Target, the MepB protein: MKSIETMQSYHLLELLFSNSDVSYVLEEWNQQYEAVEIKTRNGLFKSRFAQRTPNKKGYFFAMWKKDENNTNVPFTEDDLENQLIVNIVDDKRRGQFIFPKDILIKKGILKSDDSKGKMALRVYPPWETGLNNTAAKTQVWQCAYFNEIVHE

Starting design, a 63-residue minibinder: QEFSLFDQILMAMEDNENDPELRRIYDKYQRVQRRAARGDHGGVEADEEEIRSELQDFLEQQQ

The two are predicted to dock like this:
């Protein structure tokens, strides 16, 4: 199990919660994407570090768990209390998407009565250009929740 | 760092929404995992290698 302080997302999470007494709990699955829960007095947050993938625009992360049959399944609306934080740390740019639970349900990312849920997501920060029509539409709604961080 | 086989399947499915061949590959992977969970580890490595090859063939055909 890796130390929380070695995560690439650690500094961004510390900035985000700088005035709060928080604790980090490593999730059982998706540790390649630095999957952690952040316990605050205002509730529980989930965090991911999204990564570049070969020959594709945007950044990718997985968000799944195992059921009792060892089958990978999406998170449900009951698995998230507050917000999902998706951290981007790239050579020149960094920032965070902070997605409220309601938008994750609306976009079919969290499984609900009206949605099958997803087990992975690609995110497109504002600096991604040359996107196809589908990705560009995705970028538009996602960027309403994005904060670029310009400090080292 | 390299992505796991399952994550590679998820990437392909995110990039190719509702593709029936990717759905078949995904279902095959899940069946292998359920078999392993029941203690039947025979052929798991070979089945995962076959799945990896099928995914690679799919990705090459998309170019």
């Amino acid at each position: 199990m890796k130390s929380i302080e070695t995560m690439q997302s650690y500094h961004l999470l510390e900035l985000l919660f700088s005035n709060s007494d928080v604790s980090y709990v490593l999730e059982e699955w998706n540790q390649q994407y630095e999957a952690v829960e952040i316990k605050t007095r205002n509730g529980l947050f989930k965090s991911r570090f999204a990564q570049r993938t070969p020959n594709k625009k945007g950044y990718f992360f997985a968000m799944w768990k195992k059921d009792e049959n060892n089958t990978n399944v999406p998170f449900t609306e009951d698995d998230l209390e507050n917000q999902l934080i998706v951290n981007i740390v790239d050579d020149k740019r960094r920032g965070q998407f902070i997605f409220p639970k309601d938008i994750l349900i609306k976009k079919g990312i969290l499984k609900s009565d009206d949605s099958k849920g997803k087990m992975a997501l690609r995110v497109y920060p504002p600096w991604e250009t040359g996107l196809n029509n589908t990705a560009a539409k995705t970028q538009v709604w996602q960027c309403a929740y994005f904060n670029e961080i310009v400090h080292e | 760092q390299e992505f796991s086989l399952f994550d590679q399947i998820l990437m392909a499915m995110e990039d190719n929404e509702n593709d029936p061949e990717l759905r078949r590959i995904y279902d095959k992977y899940q069946r292998v995992q359920r078999r392993a969970a029941r203690g039947d580890h025979g052929g798991v490595e070979a089945d995962e290698e076959e799945i990896r090859s099928e995914l690679q063939d799919f990705l090459e055909q998309q170019q």

The site combines target strands, carrying Phe60, Asn70 to Asn72 and Ala120 to Arg122, with loops that supply Gln32, Tyr33, Thr53, Lys56, Trp64, Lys118 and Met119. The binder lays its N-terminal loop and first helix across this surface, while its second helix reaches toward target Asn70 and Asn72. All structures and outcomes here are computed, and none has been checked by experiment.

The first trial is F6W/L10K, in the binder's first helix. Phe6 rests against target Trp64, Asn72 and Met119, and Leu10 against target Met119 and Ala120. Predicted affinity is about unchanged, so the starting design remains the running best. Trp6 keeps the same partners, while Lys10 only grazes the target. Binder Glu14 trades its salt bridge with target Lys118 for one with Lys56, and gains and losses may simply cancel.

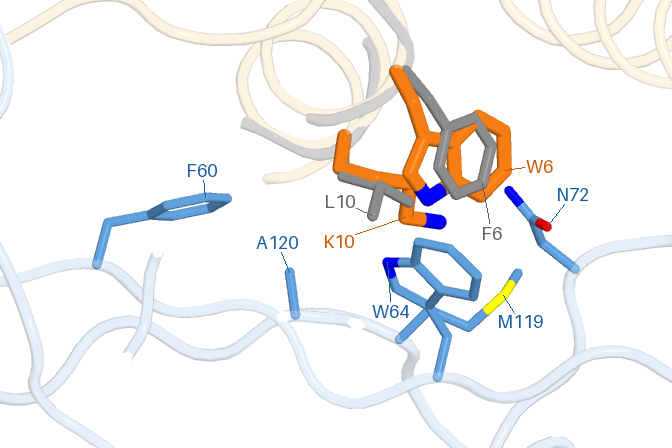
F6W/L10K near target Phe60, Trp64 and Met119, with old side chains in gray, new ones in orange and target residues in blue. Dashes in these pictures mark polar contacts in a single prediction; the text goes by what most predictions agree on, which may be fewer bonds.

Next comes Q1S/D7I. Binder Gln1 brushes target Gln32, and Asp7, in the first helix, lies against target Tyr33 and hydrogen bonds to it. The calculation has no real preference, and the pair is set aside. Ser1 finds no steady partner, and Ile7 loses the hydrogen bond and makes only glancing contacts. Binder Glu14 gains a hydrogen bond to the backbone of target Arg122, which may compensate.

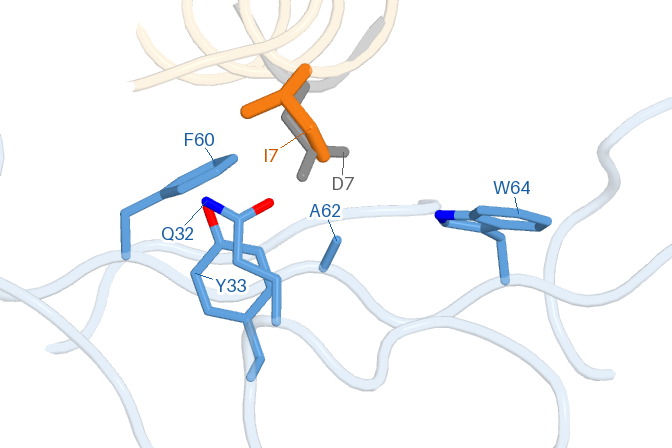
D7I with target Gln32, Tyr33, Phe60 and Ala62.

L10F puts an aromatic ring in place of the leucine that meets target Met119 and Ala120. This design is predicted to bind more weakly and is dropped. It cannot be placed on the target with confidence, so there are no contacts to interpret, though a rigid ring may be too bulky here.

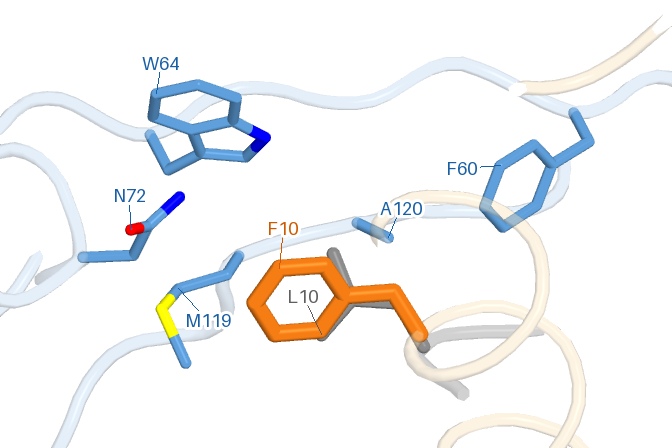
L10F with target Phe60, Trp64, Met119 and Ala120.

M11W/Q30Y changes both helices. Binder Met11 sits on target Thr53 and Phe60, and Gln30 hydrogen bonds to the backbone of target Asn72. The pair is expected to reduce affinity and is not kept. Trp11 adds contact with target Pro54, but Tyr30 gives up the hydrogen bond to lean on target Thr71, and binder Tyr26 leaves target Met119. Either large ring could be shifting the binder.

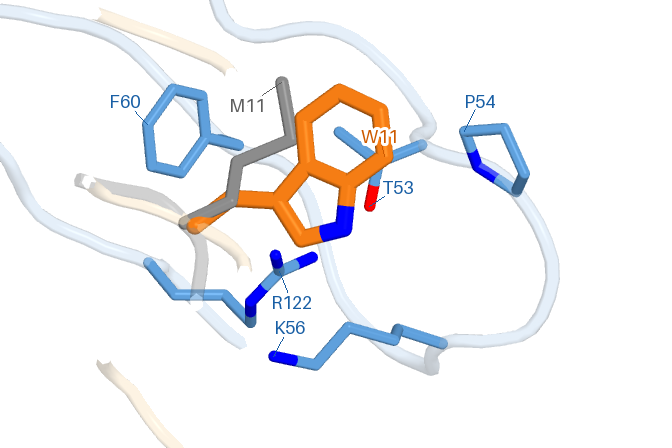
M11W with target Thr53, Pro54 and Phe60.

F6L shrinks the binder side chain that touches target Trp64, Asn72 and Met119. The calculation favors it, and it becomes the running best. Leu6 itself retains only Trp64, but binder Glu14 now reaches target Leu121 and the Arg122 backbone, and binder Glu17 pairs with target Lys118. A smaller hydrophobic group probably lets the rest of the helix settle more closely.

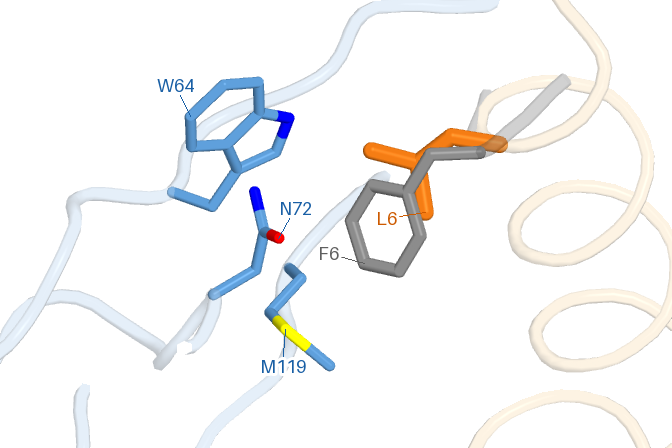
F6L with target Trp64, Asn72 and Met119.

On that background, L10Q offers a polar amide where leucine contacts target Met119 and Ala120. Predicted binding weakens, so Leu10 stays. Gln10 keeps both partners and adds target Phe60, while binder Glu17 loses its salt bridge to target Lys118. An amide among nonpolar groups can be costly to desolvate, although that cost may depend on its neighbors.

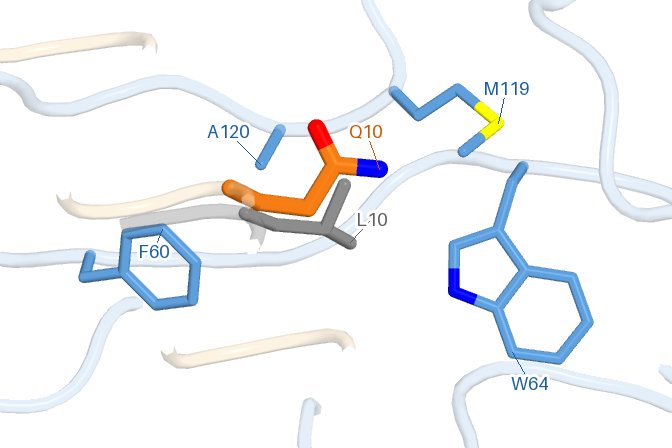
L10Q with target Phe60, Met119 and Ala120.

L10I/Y26R alters the same leucine together with Tyr26, a second-helix residue that touches target Met119 and hydrogen bonds to the target's Asn72 backbone. Affinity is expected to stay much the same, and the running best stands. Ile10 reproduces the leucine's contacts, and Arg26 still lies against Met119 without the hydrogen bond. That bond seems dispensable, at least in this pairing.

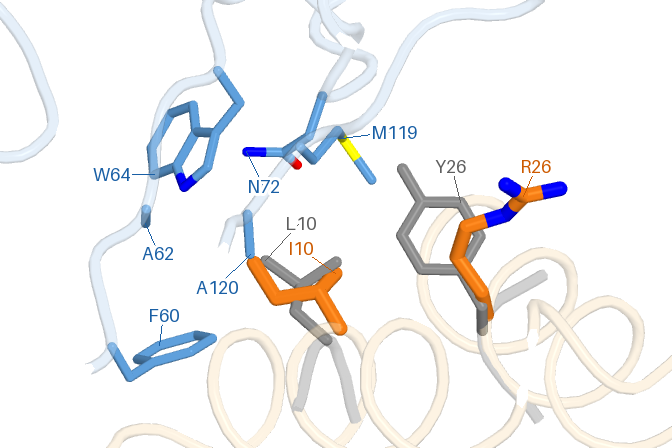
L10I/Y26R with target Asn72, Met119 and Ala120.

In D7E/R34L, the substitutions replace two hydrogen-bonding residues: binder Asp7 bonds to target Tyr33, and Arg34, in the second helix, to target Thr71. The calculation strongly disfavors the pair, and it is discarded. Glu7 bonds to both Gln32 and Tyr33 of the target, while Leu34 trades its polar link for contact with target Asn69. The longer acid or the missing arginine could be responsible.

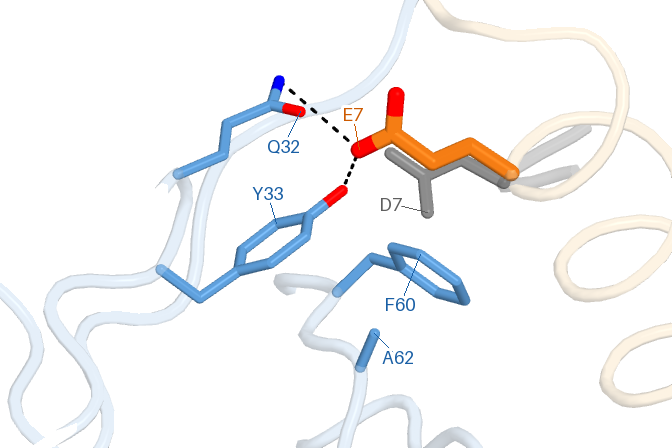
D7E with target Gln32, Tyr33 and Phe60.

D7L swaps the aspartate bonded to target Tyr33 for a nonpolar residue of similar shape. Predicted affinity falls sharply, and Asp7 is retained. Leu7 still touches the tyrosine but cannot hydrogen bond to it, which suggests that the polar interaction matters. It is not the whole explanation, since Ile7 also lacks the bond and is tolerated alongside Q1S in the Phe6 background.

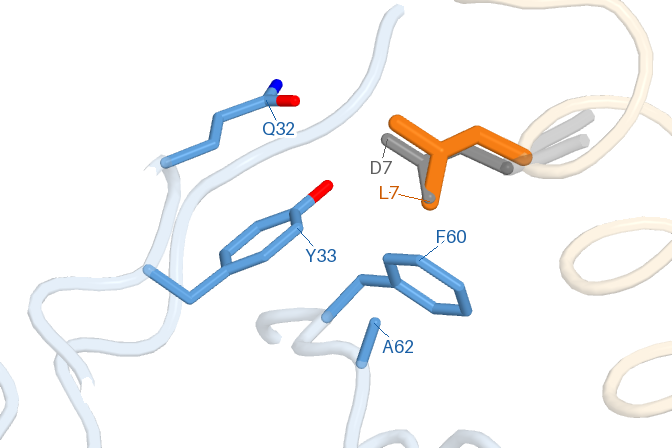
D7L with target Gln32, Tyr33 and Phe60.

The next trial is E2P/Q30V. In the running best, binder Glu2 is a loop residue with no steady partner, while Gln30 lies on target Thr71 and Asn72 and hydrogen bonds to the latter. No appreciable change in affinity is predicted, and neither substitution is adopted. Pro2 skims target Gln32, which binder Gln1 now contacts, and Val30 hardly reaches target Thr71. A small gain at the N-terminus might offset a loss on the second helix.

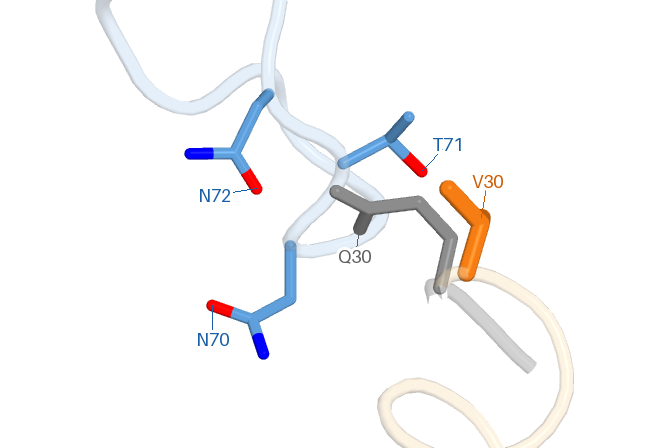
Q30V with target Asn70, Thr71 and Asn72.

M11F/R34A replaces the methionine on target Thr53 and Phe60 and the arginine bonded to target Thr71. The design is predicted to bind far more weakly and is left behind. Phe11 keeps the methionine's partners, Ala34 has no lasting contact, and binder Glu14 loses its hold on target Leu121 and Arg122. Both trials with a ring at 11 fare poorly, as do both that remove Arg34, but neither change is tested alone.

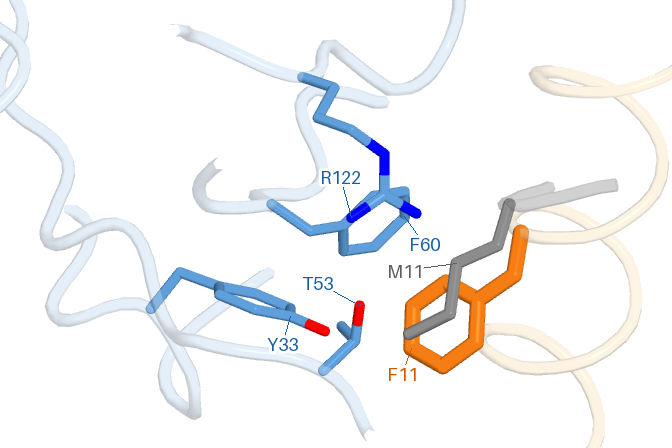
M11F with target Tyr33, Thr53 and Phe60.

E14L removes a charge from the first helix. Binder Glu14 forms a salt bridge with target Lys118, touches target Leu121 and hydrogen bonds to the Arg122 backbone. The substitution is expected to enhance affinity and joins F6L in the running best. Leu14 nestles against target Phe60, Ala120 and Leu121. Covering this nonpolar patch is apparently worth more than the glutamate's polar interactions, which have to compete with water.

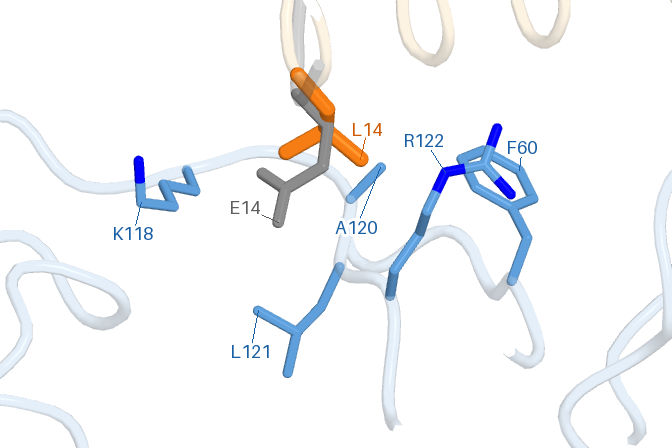
E14L with target Phe60, Lys118, Ala120, Leu121 and Arg122.

F3Y/E17F changes the loops at either end of the first helix. Binder Phe3 lies against target Tyr33, Thr53 and Pro54, and Glu17 pairs with target Lys118. A large loss of affinity is predicted, so both are rejected. Tyr3 keeps only Thr53, and Phe17 exchanges the salt bridge for contact with target Thr134. The added hydroxyl may displace the ring at position 3, though its effect cannot be separated from that of Phe17.

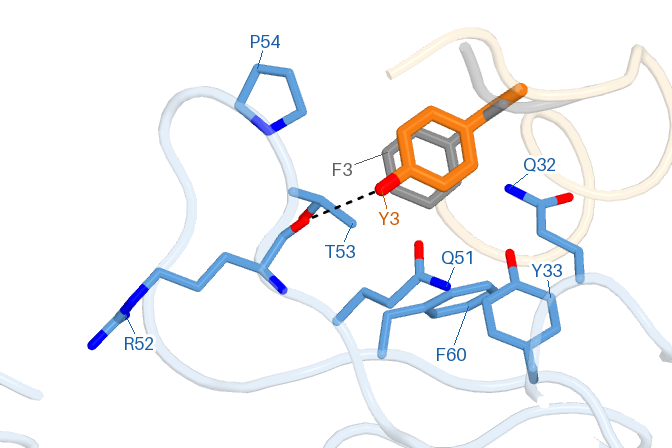
F3Y with target Tyr33, Thr53 and Pro54.

F3H changes only the phenylalanine that spans target Tyr33, Thr53 and Pro54. It is disfavored by the calculation, and Phe3 remains. His3 hydrogen bonds to target Gln32 but gives up that packing. As with tyrosine, a more polar ring seems to sit less well in this spot.

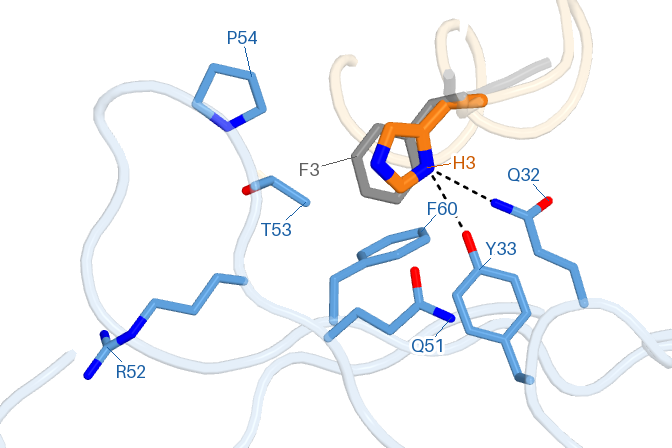
F3H with target Gln32, Tyr33, Thr53 and Pro54.

L10Q/A37G replaces binder Leu10, on target Met119 and Ala120, and Ala37, which touches target Asn70 from the second helix. This design is predicted to bind more tightly and takes over as the running best. Gln10 again adds target Phe60, and Gly37 makes little contact. Binder Glu2 and Gln33 gain backbone hydrogen bonds to target Gln32 and Asn70, respectively, while binder Glu17 loses its salt bridge and Tyr26 and Gln30 their bonds to target Asn72. Removing the methyl group may let the second helix reseat. Since L10Q alone is disfavored earlier, the difference could come from Gly37, from the Leu14 now present, or from both.

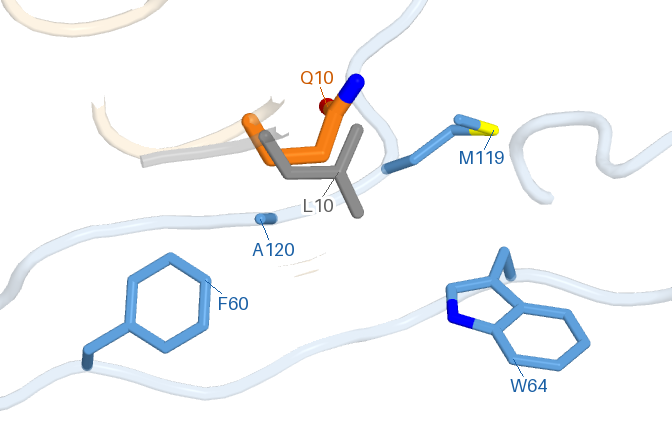
L10Q with target Phe60, Trp64, Met119 and Ala120.

With E2P/Y26Q, the residues changed are binder Glu2, whose backbone bonds to target Gln32, and Tyr26, which rests on target Met119. The calculation favors the pair, and both are carried forward. Pro2 preserves the backbone bond, Gln26 only brushes Met119, and binder Asp15 loses a salt bridge to target Arg122. The contacts do not explain the gain. Proline may stiffen the loop in a useful shape, but the earlier pairing of E2P with Q30V shows no net benefit.

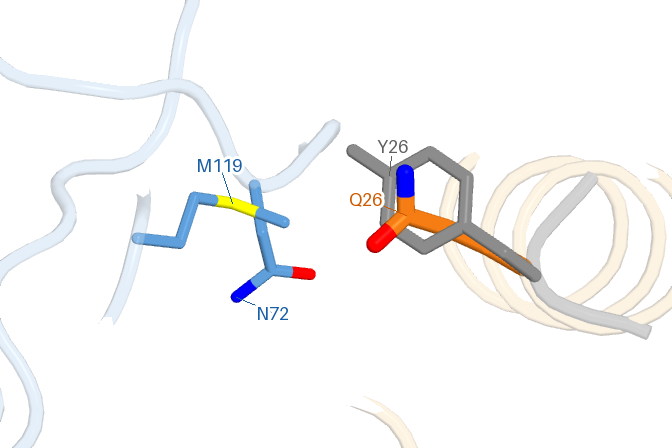
Y26Q with target Asn72 and Met119.

L14K puts a positive charge where binder Leu14 meets target Phe60, Ala120 and Leu121. It is expected to reduce affinity greatly, and the leucine stays. The model yields no reliable bound arrangement. Lysine would plausibly cover the nonpolar patch poorly and, unlike the original glutamate, be repelled by nearby target Lys118 and Arg122.

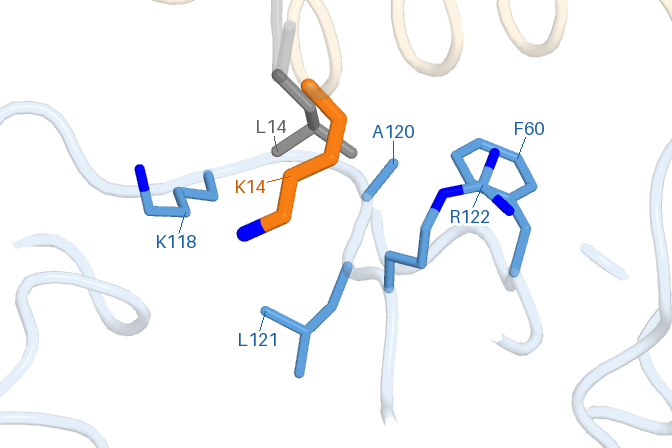
L14K with target Phe60, Lys118, Leu121 and Arg122.

D7Q substitutes a longer, neutral side chain for binder Asp7, which now touches target Phe60 as well as bonding to and lying against Tyr33. Predicted binding is much weaker, and the running best is unchanged. Gln7 hydrogen bonds to target Gln32 and Tyr33 but no longer packs against either aromatic ring, and binder Gln10 also leaves Phe60. Together with Glu7, this suggests that hydrogen bonding is insufficient and that the compact fit of aspartate matters too.

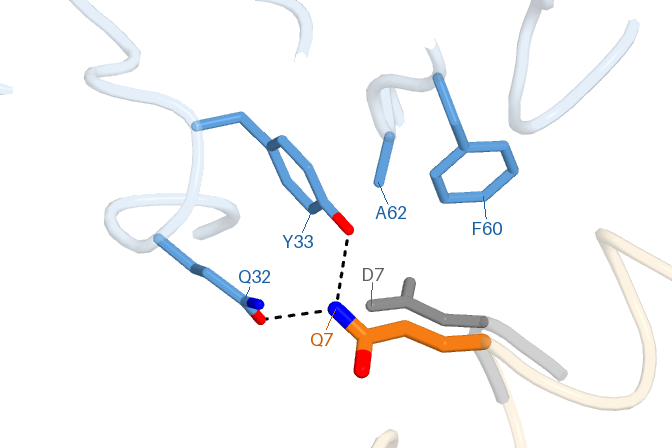
D7Q with target Gln32, Tyr33 and Phe60.

The best design overall carries E2P/F6L/L10Q/E14L/Y26Q/A37G. It has a confidently modelled interface and is predicted to bind far more tightly than the starting design.

Final design: QPFSLLDQIQMAMLDNENDPELRRIQDKYQRVQRRAGRGDHGGVEADEEEIRSELQDFLEQQQ

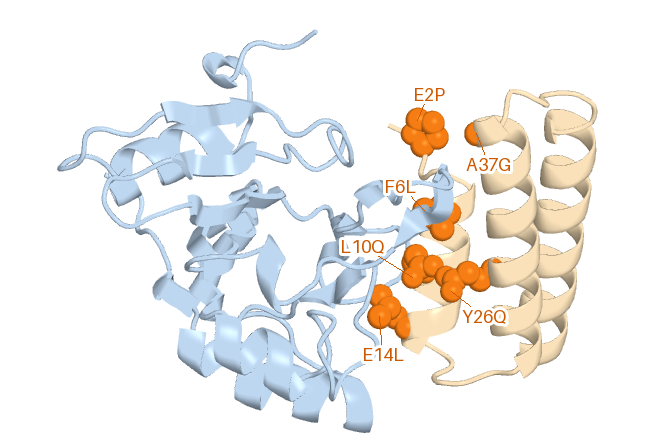
The whole final complex, with the target in pale blue, the binder in pale orange and side chains that differ from the start as orange spheres.

The predictions favor a binder whose first helix covers the target's nonpolar surface with moderately sized side chains. The clearest preferences are for leucine at binder position 6, against target Trp64, and leucine at 14, on target Phe60, Ala120 and Leu121. Phenylalanine at 3 suits target Tyr33 and Thr53, and aspartate at 7 supplies a short hydrogen-bonding group for Tyr33. Methionine at 11, on target Thr53 and Phe60, and arginine at 34 are worth keeping, though the evidence comes only from paired substitutions.

Binder position 10 depends on context, with glutamine favored only in the company of Leu14 and Gly37. Pro2 and Gln26 are likewise supported as a pair. Around this core, the favored design keeps a salt bridge from binder Asp15 to target Lys56 and backbone hydrogen bonds involving target Gln32, Asn70 and Asn72. The calculations argue against lysine at 14, phenylalanine at 10, more polar rings at 3, leucine or longer polar residues at 7 and, less certainly, aromatic rings at 11.